The site on the macrophage mannose receptor 1-like protein from Percomorphaceae posed a mixed chemical problem. Aromatic and aliphatic side chains lay beside polar helix residues and loops with exposed backbone, so a binder had to cover nonpolar surface without stranding polar groups. The binder was a 122-residue nanobody.

Target sequence, possibly a single domain of the protein: MMCPEGWEVFQGRCYSFVNEDMTWPQAQSNCAMMDSMLVSVHSAQEYGFLQQLTSNNGNQNAWLGGFYLQDQWLWIDGSWFYNNSWGSESPDSSNPCLLLNTYVAWSNSPCNVGGFASICVKNSNVRKSIFVFA

Starting nanobody: QVQLQESGGGLVQPGGSLRLSCSASGSISFLYIMGWYRQALGKQRELVANIMYGGNTNYIDSVKGRFTISRDNAKNMVYLQMNSLKPEDTAVYFCNAKALNFSEGLTLDDYWGQGTQVTVSS

Modelled complex:
Amino acid sequence: MMCPEGWEVFQGRCYSFVNEDMTWPQAQSNCAMMDSMLVSVHSAQEYGFLQQLTSNNGNQNAWLGGFYLQDQWLWIDGSWFYNNSWGSESPDSSNPCLLLNTYVAWSNSPCNVGGFASICVKNSNVRKSIFVFA
Amino acid sequence: QVQLQESGGGLVQPGGSLRLSCSASGSISFLYIMGWYRQALGKQRELVANIMYGGNTNYIDSVKGRFTISRDNAKNMVYLQMNSLKPEDTAVYFCNAKALNFSEGLTLDDYWGQGTQVTVSS
Repeated sequence: MMCPEGWEVFQGRCYSFVNEDMTWPQAQSNCAMMDSMLVSVHSAQEYGFLQQLTSNNGNQNAWLGGFYLQDQWLWIDGSWFYNNSWGSESPDSSNPCLLLNTYVAWSNSPCNVGGFASICVKNSNVRKSIFVFA
Repeated sequence: QVQLQESGGGLVQPGGSLRLSCSASGSISFLYIMGWYRQALGKQRELVANIMYGGNTNYIDSVKGRFTISRDNAKNMVYLQMNSLKPEDTAVYFCNAKALNFSEGLTLDDYWGQGTQVTVSS
């Protein structure tokens, strides 16, 4: 599997750590401009990798592709969101955007706080695998 | 405020094709769902197709296999490729976008275009 220069590979996906403080919508827009998305986490192994990536870039937190809308947590890539091997999050319309934390389970924040780095993800090919129908 | 502008409508013979485009401009937030609705003369507006930011699509049964919705997230564009058009597809087609509003918590705001006429006749 080949990833673009400067992107890290893990289990067939390519990740870019964006070490620039942004709001959640700014971070997602930035990922979209790189033909990617804020990361949606599918396993505990992936979360551990992302924690290490974040730590290696000198951060404790980073925006993830999770958000709380209409009484449920959602991943931006449309995959199933469930509490798997991370801690529980209190549903809260005031804190509806998801953060990675390098030491514990994820946390959440108001989406318009501009103080966090972010992680973009795309598949290792250029088809934008998030298009499941055309 | 988000403004939606449709293009690509017109007159076409049965069996023909058209491609609708919709661009979003203005103070754009995250456009979580984009889609197309249509309203035939004397009828209620109905969903035709929508597409989530992540790429999941929904279609009404009458257009499945003939219409394809797609979007470009970087450009905030949505498209409807309409093939094998039938007289029953004649309607004004409206672009719709549901944007996340980050002002107080997280809610959805609904935006509509002005519509573009599609006419399928022999």

All structures were modeled, and every effect on binding described here is a prediction from those models, not a measurement. Residues are numbered sequentially along each chain, not by an antibody scheme, and mutations always refer to the nanobody.

All three complementarity-determining regions (CDRs) met the target at the start. In CDR1, Phe30 lay against target Trp24, Gln28 and Ile76, and Tyr32 against target Phe67, Leu69 and Leu74. Tyr53 in CDR2 hydrogen-bonded to target Gln28 and touched Met37 and Ile76. CDR3 contributed Leu100, Phe102, Leu106 and Leu108. Each mutant was made from, and compared with, the best design so far.

The first mutant, Tyr32Thr with Gly54His, was predicted to be strongly deleterious, and no reliable complex could be modeled. Threonine probably could not span the nonpolar patch that Tyr32 had covered. Histidine also added a ring where Gly54, in CDR2, had only grazed target Met37, Ile76 and Asp77. Either mutation could have been responsible.

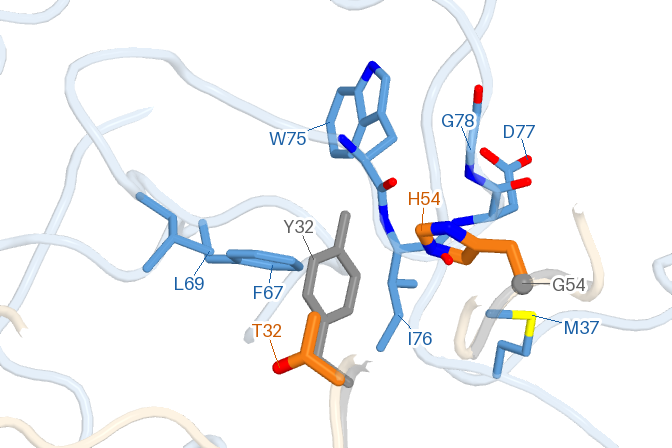
Tyr32Thr and Gly54His overlaid on the earlier pose near target Phe67, Leu69 and Asp77, with old side chains gray, new ones orange and target residues blue. Throughout, dashed lines are the polar contacts of just the one model drawn; some don't hold up in repeat predictions, and the text doesn't count them.

Leu100Lys with Gly105Leu, both in CDR3, ranked far lower. Leu100 had rested on target Phe67 and Leu69, while Gly105 had skimmed target Ser93 and Pro96. The mutant had no dependable pose, but a charge on that nonpolar surface and added bulk in the loop were both plausible liabilities.

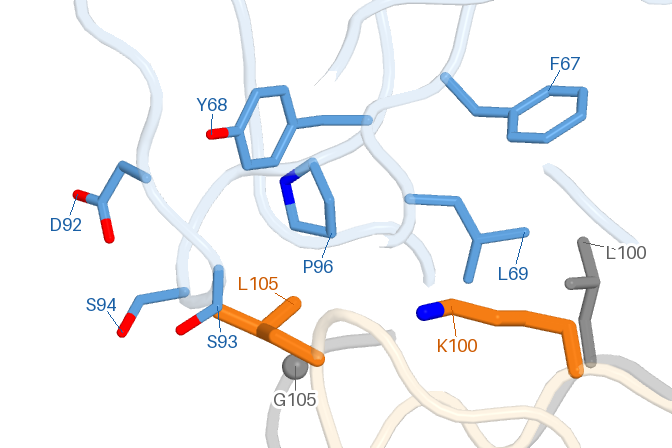
Leu100Lys and Gly105Leu overlaid on the earlier pose, with target Phe67, Leu69, Ser93 and Pro96.

Phe30Ser with Gly55Val was predicted to be neutral and was not kept. Serine gave up the contacts of Phe30 with target Trp24, Gln28 and Ile76, and CDR2 position 55 made no persistent contact before or after. The nanobody shifted so that its Tyr32 reached target Ile76, which may have compensated. The ring at position 30 appeared dispensable.

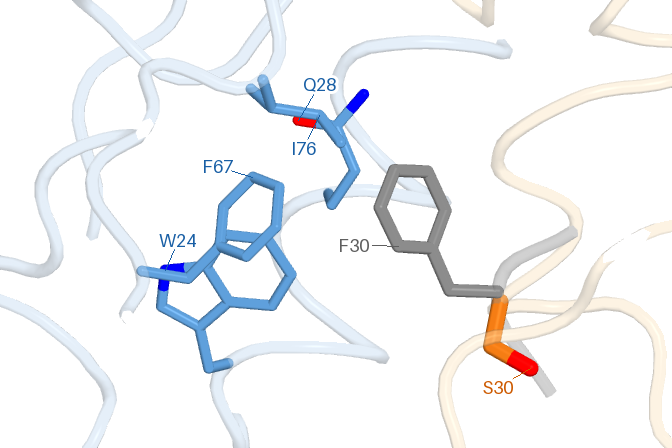
Phe30Ser beside target Trp24, Gln28 and Ile76.

Tyr32His with Leu108Val was expected to hurt. In a shifted pose, His32 still touched target Phe67 but no longer reached Leu69 or Leu74, whereas Val108 preserved the contact with target Leu69. The smaller, more polar ring at position 32 was therefore the likelier cause, although it was not tested alone.

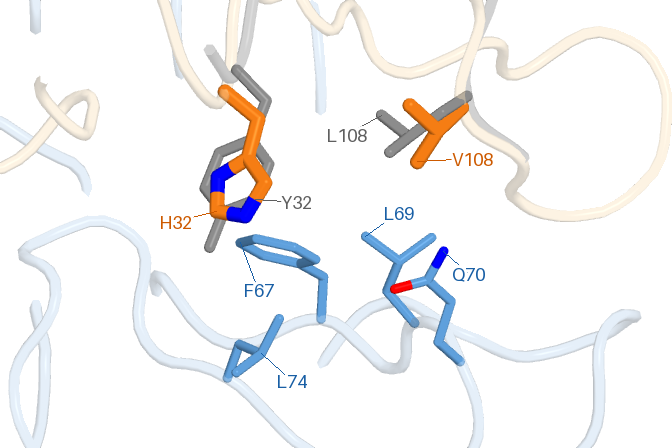
Tyr32His and Leu108Val with target Phe67, Leu69 and Leu74.

The CDR2 mutant Gly55Asn with Asn56Gln ranked about level with the starting design, which was retained. Asn56 had only brushed target Gly78, whereas the longer glutamine lay against it and hydrogen-bonded to the backbone of target Asp77. Position 55 stayed clear of the target, and a shift again brought nanobody Tyr32 onto target Ile76. The added contacts yielded no predicted gain.

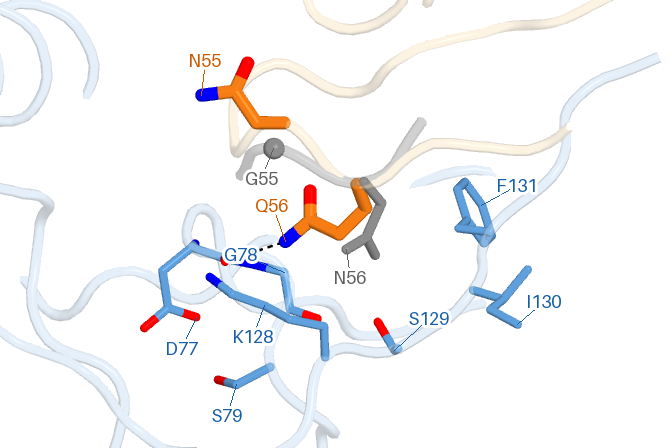
Gly55Asn and Asn56Gln near target Asp77, Gly78 and Ser79.

Phe30Asp with Leu108Ile was expected to hurt severely, and the model found no convincing pose. Because serine had been tolerated at position 30, loss of the ring seemed an insufficient explanation. A carboxylate near target Trp24 and Ile76 may have been costly to desolvate, though a contribution from the branched isoleucine beside target Leu69 could not be excluded.

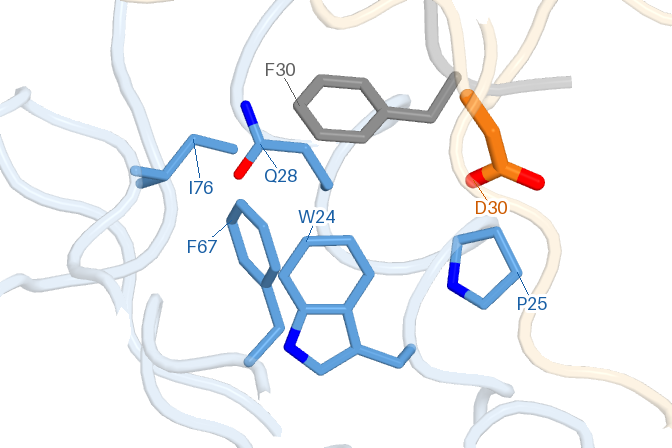
Phe30Asp overlaid on the earlier pose, with target Trp24, Gln28 and Ile76.

Phe102Leu with Gly105Ser also ranked far lower and gave no reliable complex. Phe102 had nestled against target Trp24, Pro25 and Cys111, a surface that a flat ring might cover better than leucine. Alternatively, CDR3 may have needed the backbone freedom of Gly105, which had now been replaced in both small and large ways with similar results.

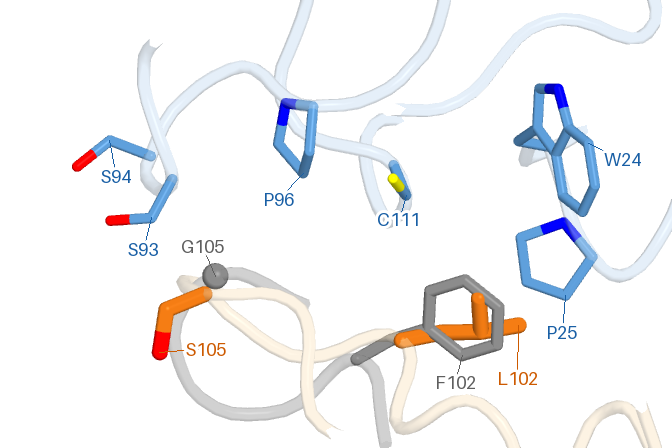
Phe102Leu and Gly105Ser overlaid on the earlier pose, with target Trp24, Pro25, Pro96 and Cys111.

Tyr53Arg with Leu108Glu was predicted to be beneficial and became the best design so far. Arg53 lost the tyrosine's hydrogen bond to target Gln28, but lay along Met37 and Ile76 and reached Asp77, whose negative charge may have suited it. Glu108 still touched target Leu69, presumably through its methylene groups. As the pose shifted, nanobody Ser29 formed a backbone hydrogen bond to target Gln28 and met target Ser29, while Phe30 exchanged target Ile76 for Pro25. The gain could not be assigned to either mutation alone.

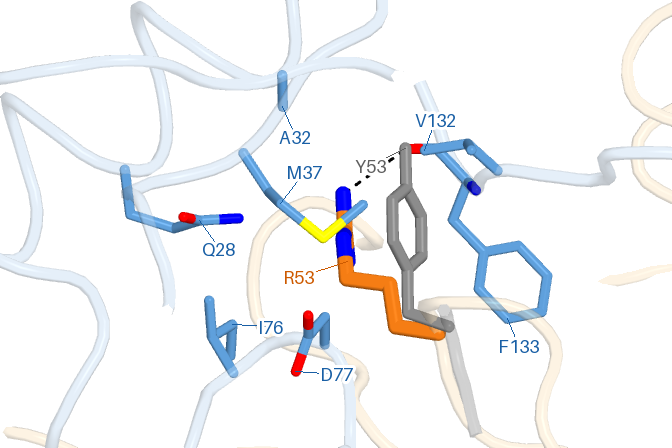
Tyr53Arg, with the old binder overlaid on the new pose, near target Gln28, Met37, Ile76 and Asp77.

Against this new reference, Leu106Trp with Thr107Tyr was predicted to be highly deleterious. Leu106 had sat against target Phe67 and Pro96, and its CDR3 neighbor Thr107 had made only glancing contact with target Leu69. No pose could be trusted for the mutant, but tryptophan may have been too large for the space that leucine filled.

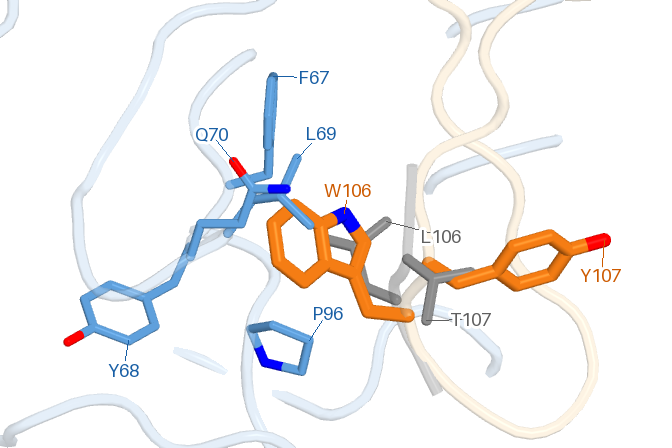
Leu106Trp and Thr107Tyr overlaid on the earlier pose, with target Phe67, Leu69 and Pro96.

Leu100Asn with Leu106Asp was expected to hurt badly, and it too lacked a credible pose. The leucines had shared target Phe67, with Leu100 now also touching Trp24 and Leu106 touching Pro96. Their replacements were similar in shape but polar or charged, which suggested that this surface needed hydrocarbon.

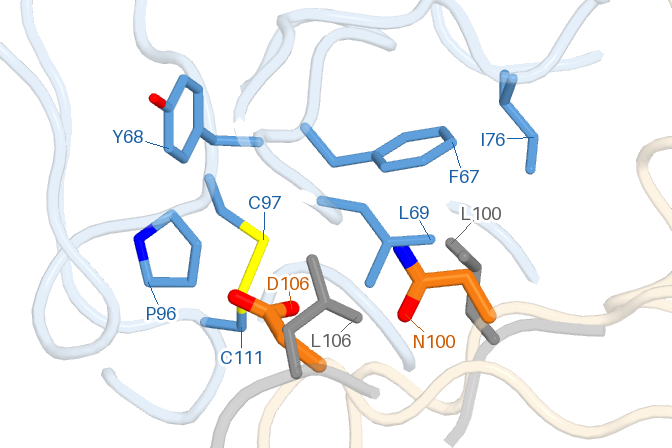
Leu100Asn and Leu106Asp overlaid on the earlier pose, with target Phe67, Leu69 and Pro96.

Ser29Asn with Leu100Tyr ranked far below the best design so far and could not be placed with confidence. Tyrosine may have crowded target Trp24 and Phe67, where leucine had fitted. Asparagine could equally have disturbed the close approach of CDR1 to target Gln28 and Ser29.

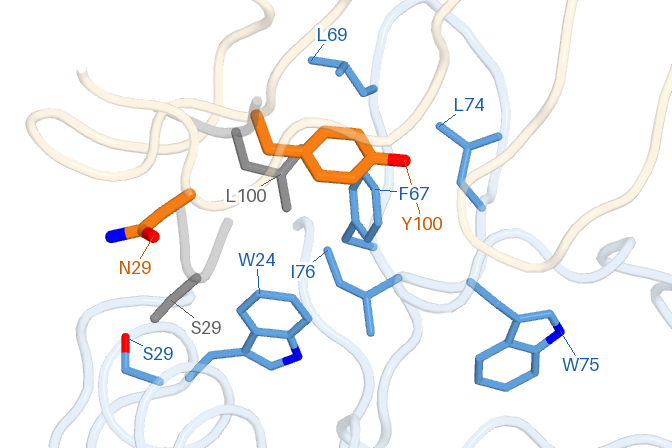
Ser29Asn and Leu100Tyr with target Trp24, Ser29 and Phe67.

Arg53Ser with Leu106Ile was predicted to be deleterious. Serine scarcely reached target Met37 and lost Ile76 and Asp77, while Ile106 kept target Phe67 and Pro96 and added Cys111. The pose moved, breaking the contacts of nanobody Ser29 and a backbone-to-backbone hydrogen bond that had linked Gly54 to target Asp77. The long arginine may have helped hold that arrangement, although isoleucine could also have displaced it.

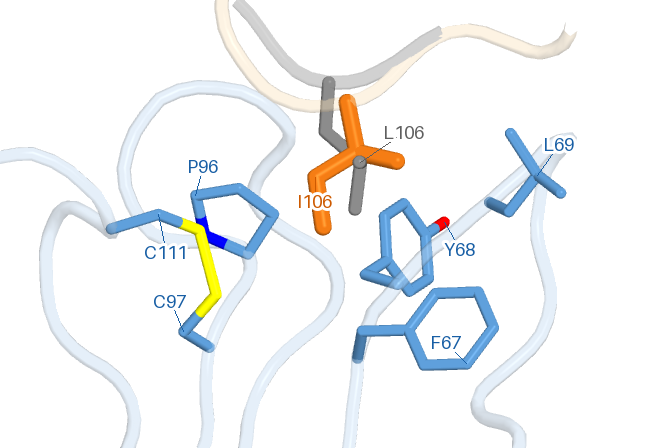
Leu106Ile with target Phe67, Pro96 and Cys111.

Gly54Arg with Thr107Ser ranked lower. Arg54 formed a salt bridge with target Asp77 and touched Gly78 and Ser79, but it also approached the like charge of target Arg13 and no longer made the glycine's backbone hydrogen bond. Ser107 remained marginal to target Leu69. In the shifted pose, new hydrogen bonds from Asn56 to target Gly78 and from Glu108 to target Gln70 did not compensate. Repulsion and the loss of glycine's close fit may have outweighed the salt bridge.

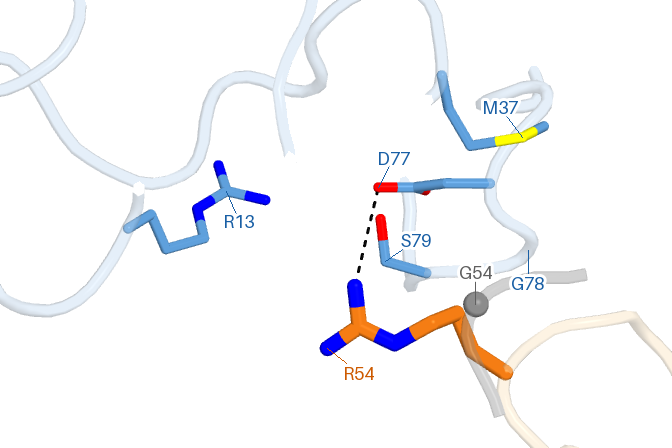
Gly54Arg among target Arg13, Asp77, Gly78 and Ser79.

Met52His with Asn56Arg, both in CDR2, was expected to help and was carried forward. His52 lay on target Gly78, as methionine had. Asn56 had been barely within reach of target Ser79, whereas Arg56 hydrogen-bonded to the backbone of target Gly78 and rested against Trp80. Arginine can donate to a carbonyl while lying along an aromatic ring, which made it the likelier, though unproven, source of the gain.

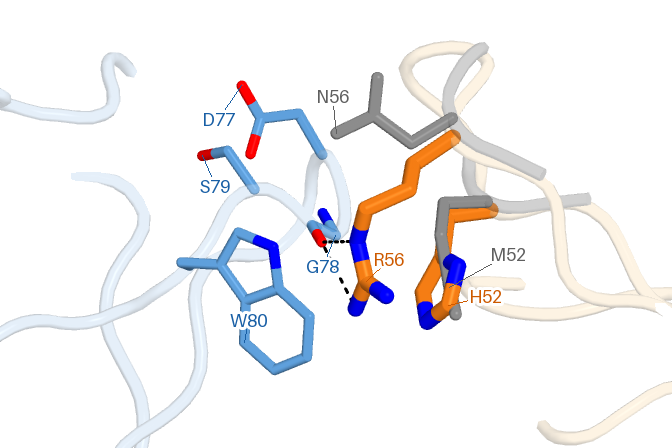
Met52His and Asn56Arg with target Gly78, Ser79 and Trp80.

His52Tyr with Thr107Tyr was predicted to be neutral and was set aside. Tyr52 kept the contact with target Gly78, and Tyr107 only skirted target Leu69. This tolerance of Tyr107 pointed to Trp106 as the main problem in the earlier mutant that carried both.

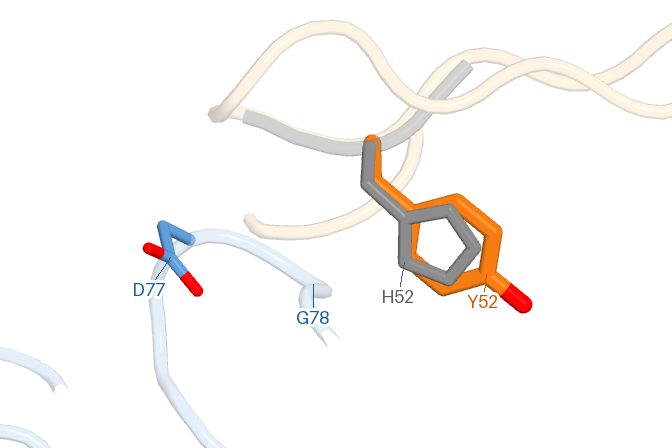
His52Tyr beside target Asp77 and Gly78.

The CDR1 mutant Phe30Leu with Leu31Ile ranked higher and became the best design so far. Leu30 retained the contacts with target Pro25 and Gln28, and position 31 made no lasting contact with either side chain. Nanobody Ser29 gained a hydrogen bond to target Ser29. A smaller residue at position 30, or a change in loop shape from Ile31, may have let CDR1 settle better against the helix.

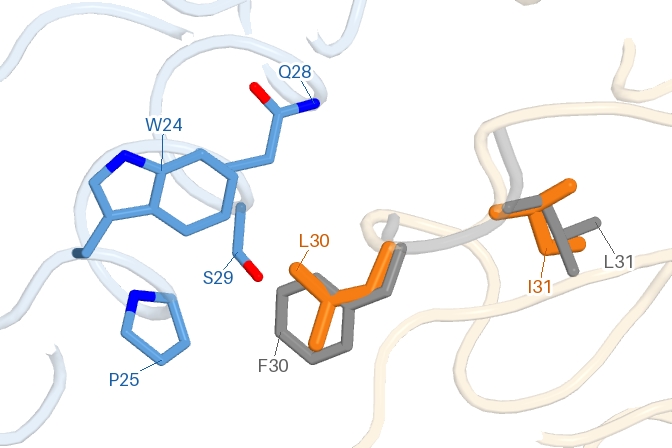
Phe30Leu and Leu31Ile near target Trp24, Pro25, Gln28 and Ser29.

Gly54Glu with Leu106Ile was predicted to be strongly deleterious. The pose shifted, yet Glu54 kept the backbone hydrogen bond to target Asp77, and Ile106 still met target Phe67 and Pro96. These contacts did not explain so large a loss. Glutamate pressed against the like-charged Asp77 was one possible cause, but Ile106 had also appeared in an earlier lower-ranking mutant.

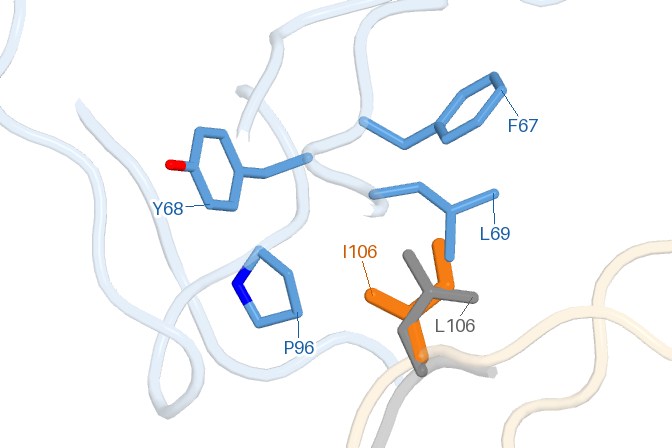
Leu106Ile with target Phe67, Leu69 and Pro96.

Arg53Met with Leu106Tyr ranked far lower and produced no trustworthy pose. Methionine removed the charge from a side chain that by then touched only target Met37. Tyrosine, like tryptophan before it, may have been too bulky beside target Phe67 and Pro96.

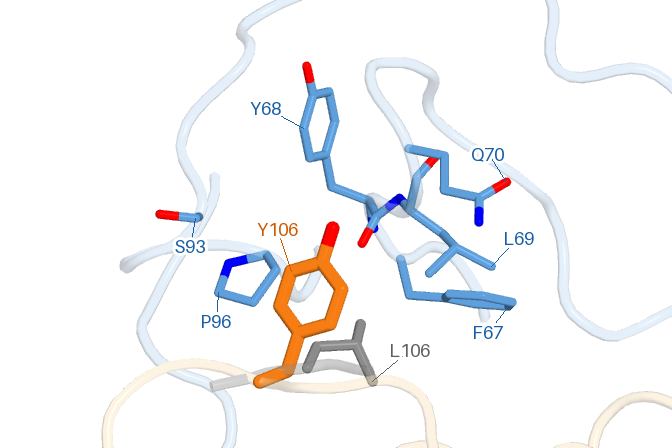
Leu106Tyr overlaid on the earlier pose, with target Phe67, Ser93 and Pro96.

The best design overall therefore carried Phe30Leu, Leu31Ile, Met52His, Tyr53Arg, Asn56Arg and Leu108Glu. It ranked far higher than the starting nanobody, and its interface was modeled with confidence.

Final nanobody: QVQLQESGGGLVQPGGSLRLSCSASGSISLIYIMGWYRQALGKQRELVANIHRGGRTNYIDSVKGRFTISRDNAKNMVYLQMNSLKPEDTAVYFCNAKALNFSEGLTEDDYWGQGTQVTVSS

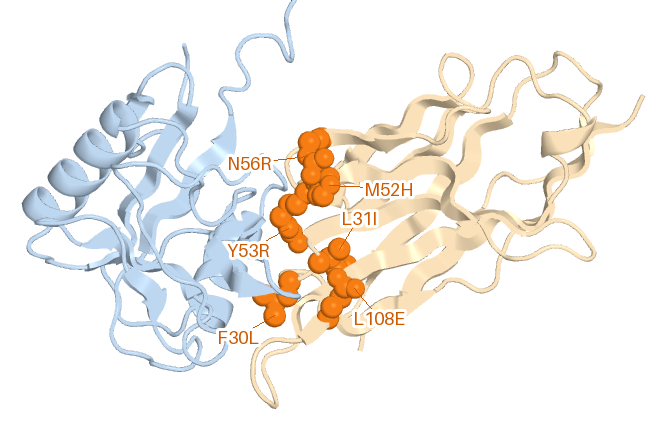
The whole final complex, with the target pale blue, the nanobody pale orange and the side chains that differ from the start shown as orange spheres.

Taken together, the predictions favored a nonpolar center with polar contacts around it, although paired mutations left each individual preference an inference. The center used nanobody Tyr32 on target Phe67 and Leu69, Leu100 on target Trp24 and Phe67, and Leu106 on target Phe67 and Pro96. Phe102 covered target Trp24, Pro25 and Cys111 and made a backbone hydrogen bond to Asn112. Every mutant that altered one of these nanobody residues ranked lower, as did every replacement of Gly54 or Gly105.

Around that center, the predictions favored Ser29 and an uncharged residue such as Leu30 against the target helix, Arg53 beside target Met37, Gly54 against the backbone of target Asp77, and Arg56 reaching target Gly78 and Trp80. Nanobody positions 52, 55 and 107 were more permissive, and position 108 accepted glutamate. The changes to avoid were polar, charged or large aromatic side chains at 100 and 106, smaller residues at 32 and 102, aspartate at 30, and side chains in place of Gly54 or Gly105.